Target, the response regulator DrrA from Bacteroidota: MKKKVLLCDNDPDIIEIVSLILSGKGFQVFISTNCEEVPQKIDKYDPDLIIMDLWIPEMGGEKATVLLKNTPKYQDIPVIILSANNEIENISKRSGADGFIAKPFEIKELVDKINSYINGGAK

Starting binder, a nanobody (VHH): EVQLVESGGGLVQPGRSLTLSCAASGSISSDNVMGWYRQAPGKQRELVAAIYEGYTYYADSVKGRFTISRDNAKNSIYLQMNSLRPEDTALYYCARIEYIGAGGNYWGQGTQVTVSS

Structure prediction before any mutation:
Amino acid sequence: MKKKVLLCDNDPDIIEIVSLILSGKGFQVFISTNCEEVPQKIDKYDPDLIIMDLWIPEMGGEKATVLLKNTPKYQDIPVIILSANNEIENISKRSGADGFIAKPFEIKELVDKINSYINGGAK
Amino acid sequence: EVQLVESGGGLVQPGRSLTLSCAASGSISSDNVMGWYRQAPGKQRELVAAIYEGYTYYADSVKGRFTISRDNAKNSIYLQMNSLRPEDTALYYCARIEYIGAGGNYWGQGTQVTVSS
Repeated sequence: MKKKVLLCDNDPDIIEIVSLILSGKGFQVFISTNCEEVPQKIDKYDPDLIIMDLWIPEMGGEKATVLLKNTPKYQDIPVIILSANNEIENISKRSGADGFIAKPFEIKELVDKINSYINGGAK
Repeated sequence: EVQLVESGGGLVQPGRSLTLSCAASGSISSDNVMGWYRQAPGKQRELVAAIYEGYTYYADSVKGRFTISRDNAKNSIYLQMNSLRPEDTALYYCARIEYIGAGGNYWGQGTQVTVSS
């Protein structure tokens, strides 16, 4: 059974390269290019993990993460924040995100981080 | 460290085909993300096609016309370009994509493709 990742980003290169990598690693990937679609996409696809870019229209990834973590239906879904912002660690903490990945990042870093939340570690 | 050398560019008429090749000096495998980028004069470099573990990506502008492939035994990747159009005119770069979201990727010097009547 493939684990499902919702990728929330509007950068075409991030979207396509990350989707390619995760598909090659056996994940099913769904895309949201704005924050307002995220709850609807969660309801539709039932993702196991969310990757949330901070620079995503409209409210931004920080506020979107806060919303998800304060909504009982969604609060248990792991959220990893993805950003080049120097304050990413502080933003992750105050939004309630489960983790973060700083841009630029290596392929291994992305995959290891996702697996740490979905599987509780690699087999 | 990896050195990438592109070849196969040239001047062709619209509707014709070209095959671009990229030879790597270091080892590449299906576990590496390899891609073709292009840059037209006055425009930003754009991702045209990428391949990872048998999975492929194509930009909408080339989907159905271009095909990326990999030959690990020859340490090479290819871009088959069919039905070429003037807007495909660009310097084409082979890349090994190691970092997402910024630099640190390995690039070749590029091979020029010019599509003109």

The site on the target comprised a helical face running from I14 to K25 and a neighbouring loop, P104 to E106, which led into a second helix at I107. Its core was hydrophobic, formed by I17, L20, I21, F105 and I107, with charged E16, K25 and E106 around it.

The nanobody met this site with D31 and V33 of CDR1, Y52, Y55 and Y57 of CDR2, I97, Y99, I100 and A102 of CDR3, and framework L47. Numbering is sequential along each chain and follows no antibody scheme. All structures here were computer models, and every effect on binding was predicted from them rather than measured. Each variant was built on the reference, meaning the best design so far, and compared with it.

## Variant 1: positions 31 and 52

The binder was changed from D to S at position 31 and from Y to A at position 52. D31 had formed a salt bridge with target K25, while Y52 had hydrogen-bonded to that lysine and lain against target L20, I21 and G24.

The variant was predicted to bind far more weakly, and the starting design remained the reference. The model could not place it reliably on the target. Losing a charge pair and a large ring together probably removed too much, though the two effects could not be separated.

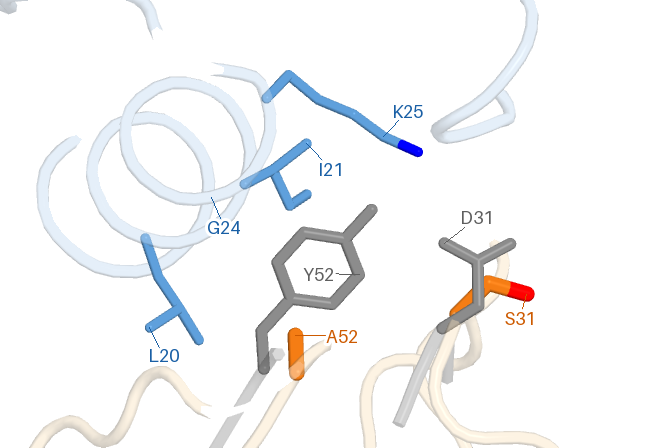
Y to A at position 52 and D to S at position 31, with old side chains gray, new ones orange, and target L20, I21, G24 and K25 blue. In every panel, a dashed line is a polar contact in that particular model; some don't hold up in repeat predictions, and the text doesn't count them.

## Variant 2: positions 52 and 55

Two CDR2 tyrosines were replaced: Y to F at position 52 and Y to A at position 55. Y52 had touched target L20, I21 and G24 and hydrogen-bonded to K25, and Y55 had covered target S23 and G24.

This pair was predicted to bind better and became the reference. F52 lost the hydrogen bond but kept the other contacts, and also rested against target K25 and I107. A55 touched only target S23, and binder Y57 gained a hydrogen bond to target E16. A nonpolar ring may have suited the hydrophobic patch, or a small residue may have fitted more easily beside the helix; neither substitution was tested alone.

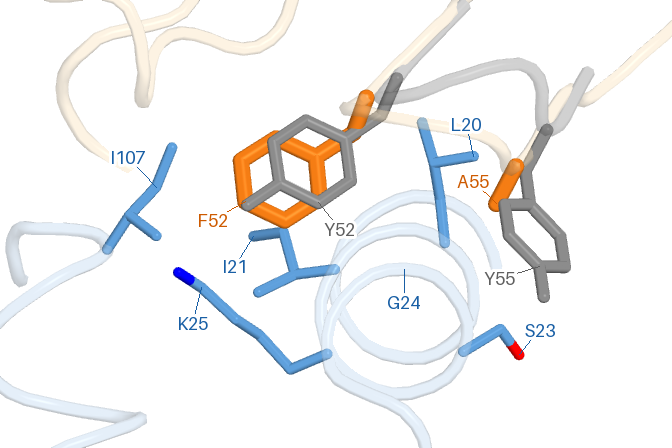
Y to F at position 52 and Y to A at position 55, beside target L20, I21, S23, G24, K25 and I107.

## Variant 3: position 104

In CDR3, the substitution was G to P at position 104, where the glycine had made no consistent contact with the target.

Tighter binding was predicted, so the proline was carried forward. It made no consistent contact either, although binder V33 now reached target L20. Proline restricts the backbone where glycine leaves it flexible, so it may have steadied the loop in a useful shape.

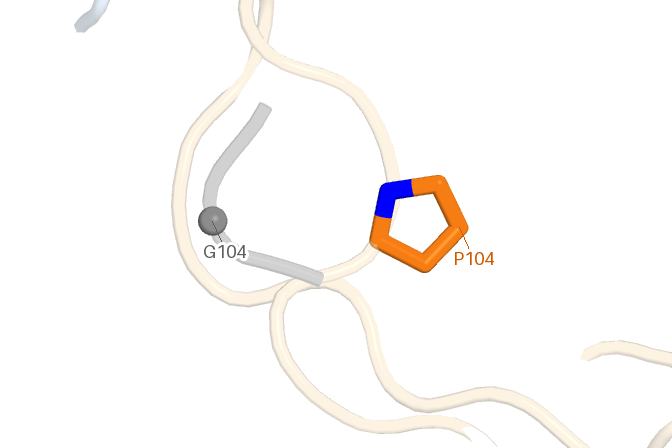
G to P at binder position 104, with the old binder overlaid on the new pose and no target residue near enough to draw.

## Variant 4: position 53

Next came E to S at position 53. In the reference, this CDR2 glutamate had formed a salt bridge with target K25.

Predicted binding was about the same, and E53 was kept. The serine touched target G24 instead. The salt bridge was probably worth little, as is common when water competes for both charges.

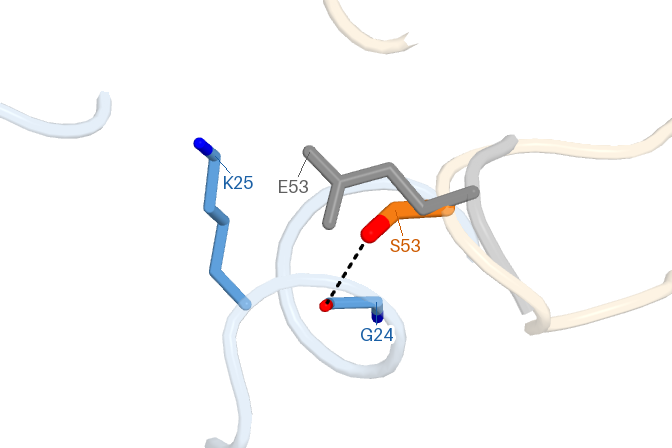
E to S at position 53, near target G24 and K25.

## Variant 5: position 57

The substitution Y to P at position 57 replaced a CDR2 tyrosine that had leaned on target E16 and hydrogen-bonded to it.

The variant was predicted to bind about as well as the reference, which stayed in place. P57 met target L20 and G24, and the interface rearranged. Binder D31 reached target K108, V33 reached target I107, and L47 made a backbone hydrogen bond to target E16. Meanwhile, binder V33 and F52 left target L20, and A55 left target S23. The gains and losses may have cancelled.

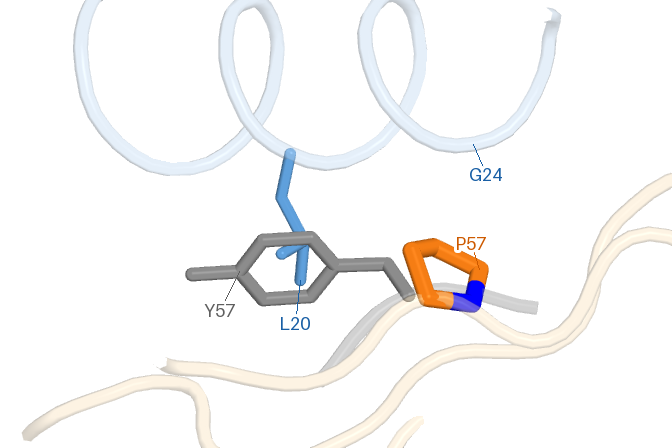
Y to P at position 57, near target L20 and G24, with the old binder overlaid on the new pose.

## Variant 6: positions 98 and 100

CDR3 received E to D at position 98 and I to L at position 100. E98 had only grazed target F105, E106 and I107. I100 had sat among target I17, I21, F105 and I107, its backbone hydrogen-bonded to that of F105.

The prediction was essentially unchanged, and neither substitution was kept. D98 formed a main-chain hydrogen bond with target I107. L100 retained target I17, F105 and the backbone bond but lost I21 and I107. Elsewhere, binder V33 traded target L20 for I107, L47 reached target I17, and A102 left target P104. This again looked like an even exchange.

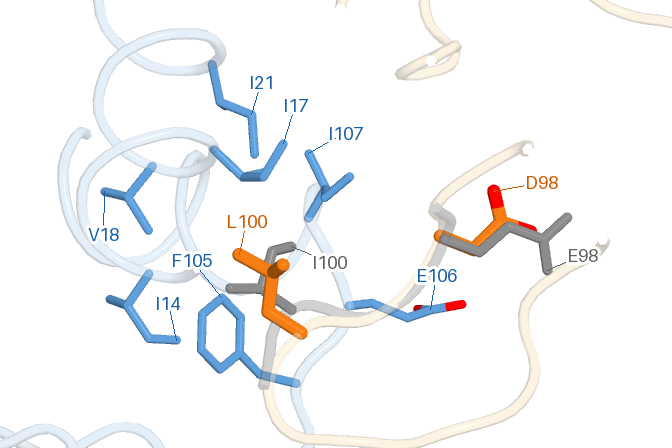
I to L at position 100 and E to D at position 98, with target residues including I17, I21, F105 and I107.

## Variant 7: positions 57 and 100

This variant combined Y to H at position 57 with I to T at position 100. Y57 had touched and hydrogen-bonded to target E16, and I100 had contacted target I17, I21, F105 and I107.

It was predicted to bind worse and was set aside. H57 still touched target E16, without the hydrogen bond. T100 kept its contact and backbone bond with target F105 but lost the isoleucines. A polar hydroxyl in this hydrophobic spot was a plausible cause, although the histidine could also have contributed.

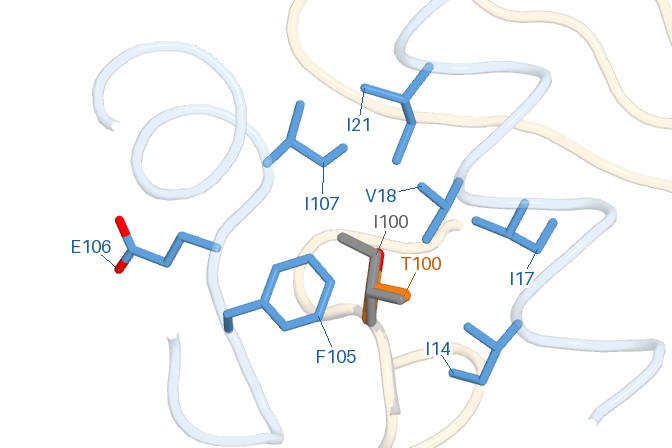
I to T at position 100, with target residues including I17, I21, F105 and I107.

## Variant 8: positions 31 and 100

The substitutions were D to W at position 31 and I to V at position 100. By now D31 only brushed target K25 and I107, while I100 still lay among target I17, I21, F105 and I107.

Predicted to bind more tightly, this variant became the reference. W31 spread across target K25, I107, K108 and V111. V100 gave up target I21 and I107 but kept I17, F105 and the backbone bond. Tryptophan can cover both hydrophobic residues and the carbon chains of lysines, which may explain the gain, but its share could not be separated from valine's.

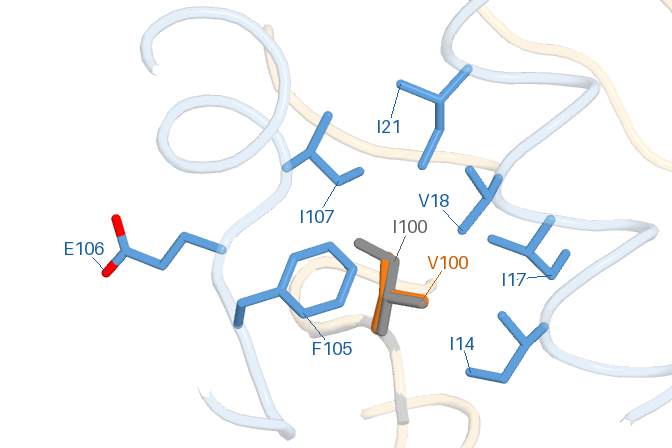
I to V at position 100, with target residues including I17, I21, F105 and I107.

## Variant 9: position 97

A single CDR3 substitution, I to Y at position 97, replaced a side chain that had rested on target I17.

Binding was predicted to be much the same, so I97 stayed. The tyrosine also touched target I17, while binder Y57 lost its hydrogen bond to target E16. The larger ring apparently fitted but found no additional partner.

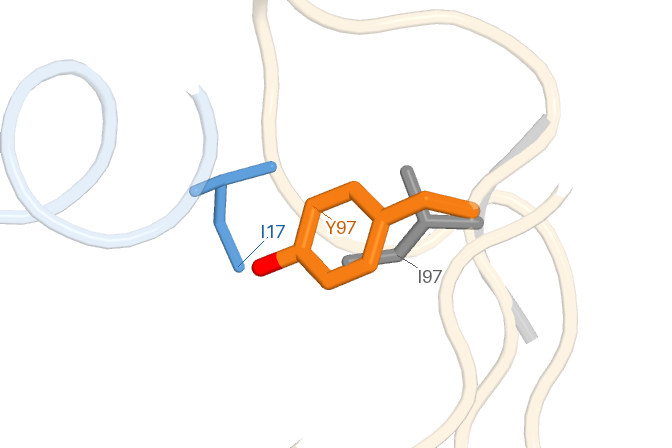
I to Y at position 97, beside target I17.

## Variant 10: positions 52 and 100

Two starting residues returned, through F to Y at position 52 and V to I at position 100. F52 had contacted target L20, I21, K25 and I107, and V100 had contacted target I17 and F105.

The prediction was for much weaker binding, and the reference was retained. Y52 touched the same residues as F52. I100 kept the backbone bond and exchanged target I17 for I21 and I107, and binder E53 no longer lay against target K25. These contacts did not readily explain so large a drop. Burying a hydroxyl without a partner may have been costly, or the larger residues may have fitted poorly with W31 present.

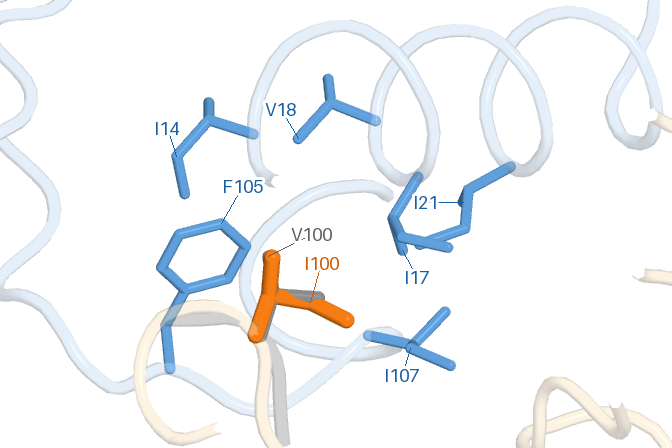
V to I at position 100, with target residues including I17, I21, F105 and I107.

## Variant 11: position 102

The substitution A to I at position 102 enlarged a CDR3 residue that had touched target P104.

No real change in binding was predicted, and alanine was kept. Isoleucine met the same proline and nothing else, suggesting that extra bulk had little to reach here.

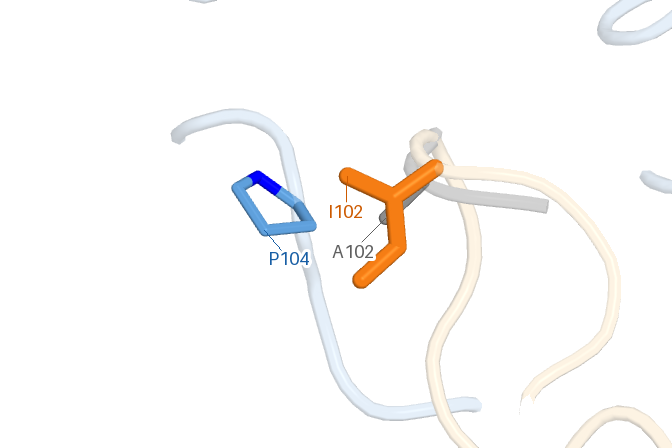
A to I at position 102, beside target P104.

## Variant 12: positions 51 and 52

Adjacent CDR2 residues were changed, I to F at position 51 and F to D at position 52. I51 had made only glancing contact with target L20, whereas F52 had covered target L20, I21, K25 and I107.

This variant was predicted to bind far worse and was dropped. No dependable model of its complex emerged. Placing a short, charged side chain against a hydrophobic patch was the likelier cause, though F51 might also have disturbed the loop.

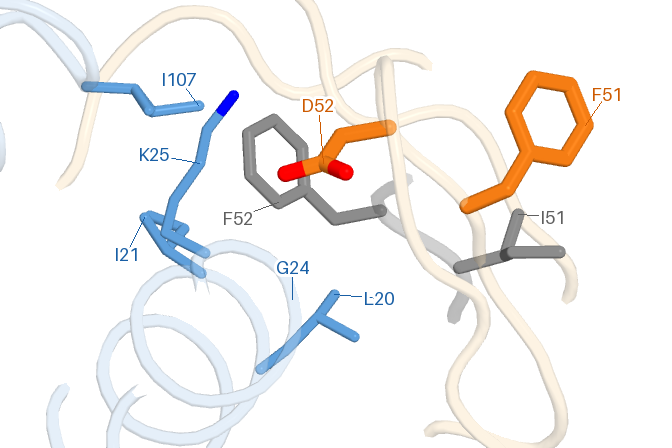
F to D at position 52 and I to F at position 51, with target L20, I21, G24, K25 and I107.

## Variant 13: positions 31 and 52

Here W to Q at position 31 accompanied F to P at position 52. W31 had lain across target K25, I107, K108 and V111, and F52 across target L20, I21, K25 and I107.

Far weaker binding was predicted, leaving the reference unchanged. The binder's placement was too uncertain for contacts to be read. Removing both rings probably stripped away much of the hydrophobic interface, and proline may also have distorted CDR2.

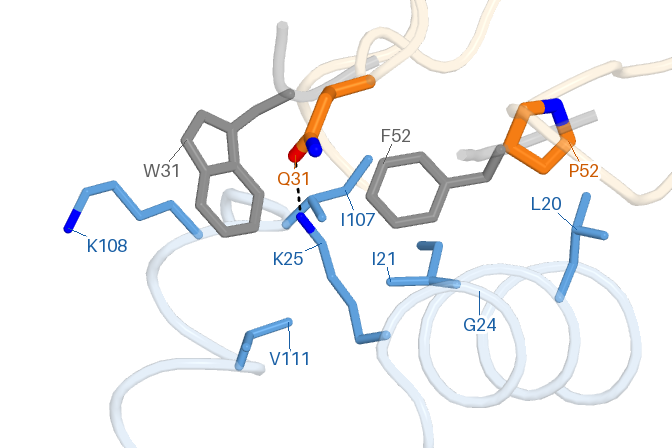
F to P at position 52 and W to Q at position 31, with target residues including L20, I21, K25, I107, K108 and V111.

## Variant 14: positions 55 and 100

The next pair was A to Y at position 55 and V to I at position 100. A55 had touched target S23, and V100 had touched target I17 and F105.

The variant was predicted to bind more weakly, and neither substitution was retained. Y55 added target G24. I100 kept the backbone bond and reached target V18, I21 and I107 but lost I17. Binder V33 left target L20, and E53 no longer lay against target K25. The added bulk may have displaced neighbouring residues, so new contacts alone were a poor guide.

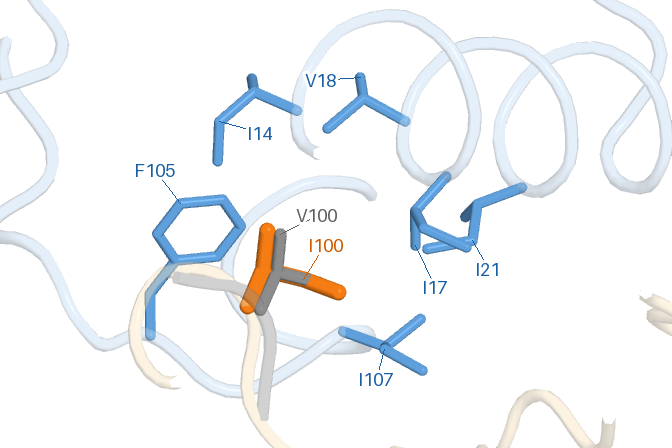
V to I at position 100, with target I14, I17, V18, I21, F105 and I107.

## Variant 15: positions 55 and 57

CDR2 received A to L at position 55 and Y to M at position 57. A55 had rested on target S23, and Y57 had touched and hydrogen-bonded to target E16.

Predicted binding was much worse, so the reference stood. L55 touched target S23 and G24, M57 touched target E16 and L20 without the hydrogen bond, and binder V100 lost target I17. Since proline had been tolerated at position 57, bulk at position 55 was the stronger suspect, though it was not isolated.

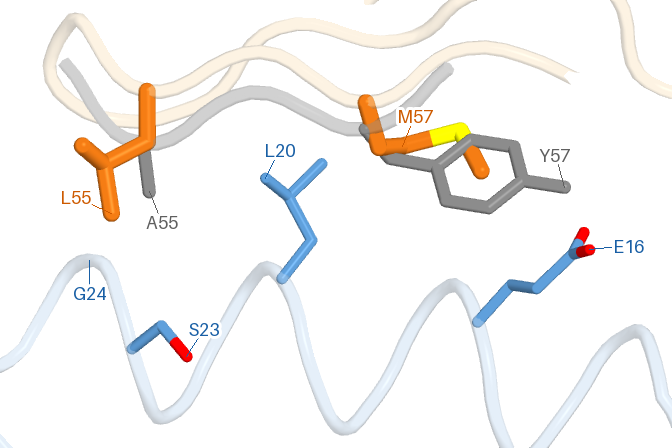
A to L at position 55 and Y to M at position 57, near target E16, L20, S23 and G24.

## Variant 16: position 57

The substitution Y to H at position 57 was now made alone, replacing the ring that had contacted and hydrogen-bonded to target E16.

The variant was predicted to bind about equally well, and Y57 was kept. Histidine preserved the contact without the hydrogen bond, suggesting that this bond mattered little. That also pointed to T100 as the problem in variant 7, although the reference had since changed.

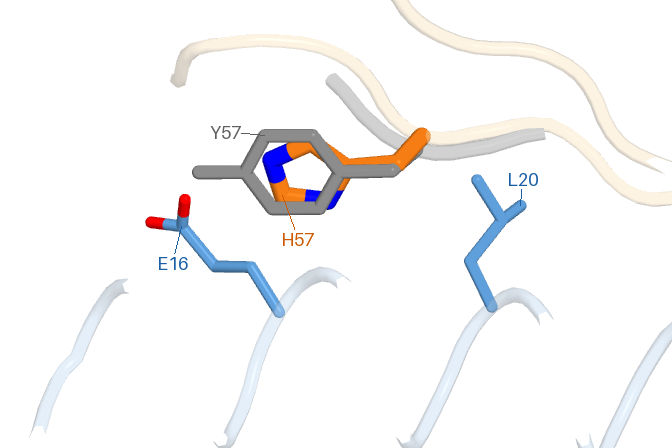
Y to H at position 57, near target E16 and L20.

## The overall best design

The best design was variant 8: EVQLVESGGGLVQPGRSLTLSCAASGSISSWNVMGWYRQAPGKQRELVAAIFEGATYYADSVKGRFTISRDNAKNSIYLQMNSLRPEDTALYYCARIEYVGAGPNYWGQGTQVTVSS

It carried D to W at position 31, Y to F at position 52, Y to A at position 55, I to V at position 100 and G to P at position 104. It was predicted to bind far better than the starting design, and its interface was modelled with confidence.

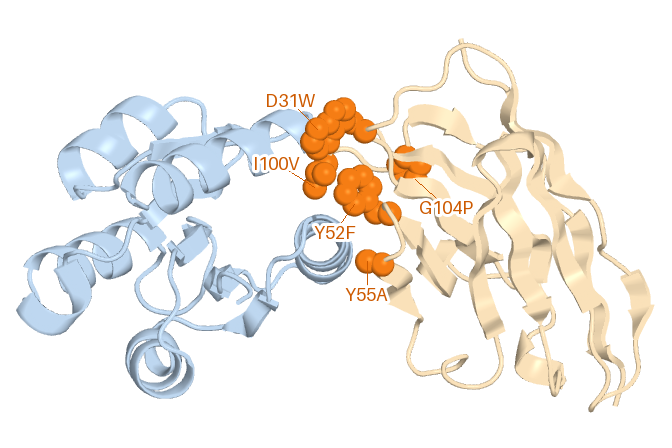
The final complex, with the target pale blue, the binder pale orange, and side chains that differ from the start as orange spheres.

## What the target wanted from a binder

The predictions favored hydrophobic coverage from three binder positions: tryptophan at 31 over target K25, I107, K108 and V111, phenylalanine at 52 over target L20 and I21, and a compact nonpolar residue such as valine at 100, touching target I17 and backbone-bonded to F105. They also favored alanine at binder position 55 and proline at 104. Only the proline's benefit was shown alone; the other preferences were inferred from paired substitutions.

Binder positions 53, 57, 97 and 102 each accepted a replacement with little predicted effect, and the side-chain polar bonds from 53 and 57 appeared dispensable. The predictions argued against removing the ring at 52 or restoring its hydroxyl, against bulk at 55, and against a polar side chain at 100 or, once W31 was present, a return to isoleucine there.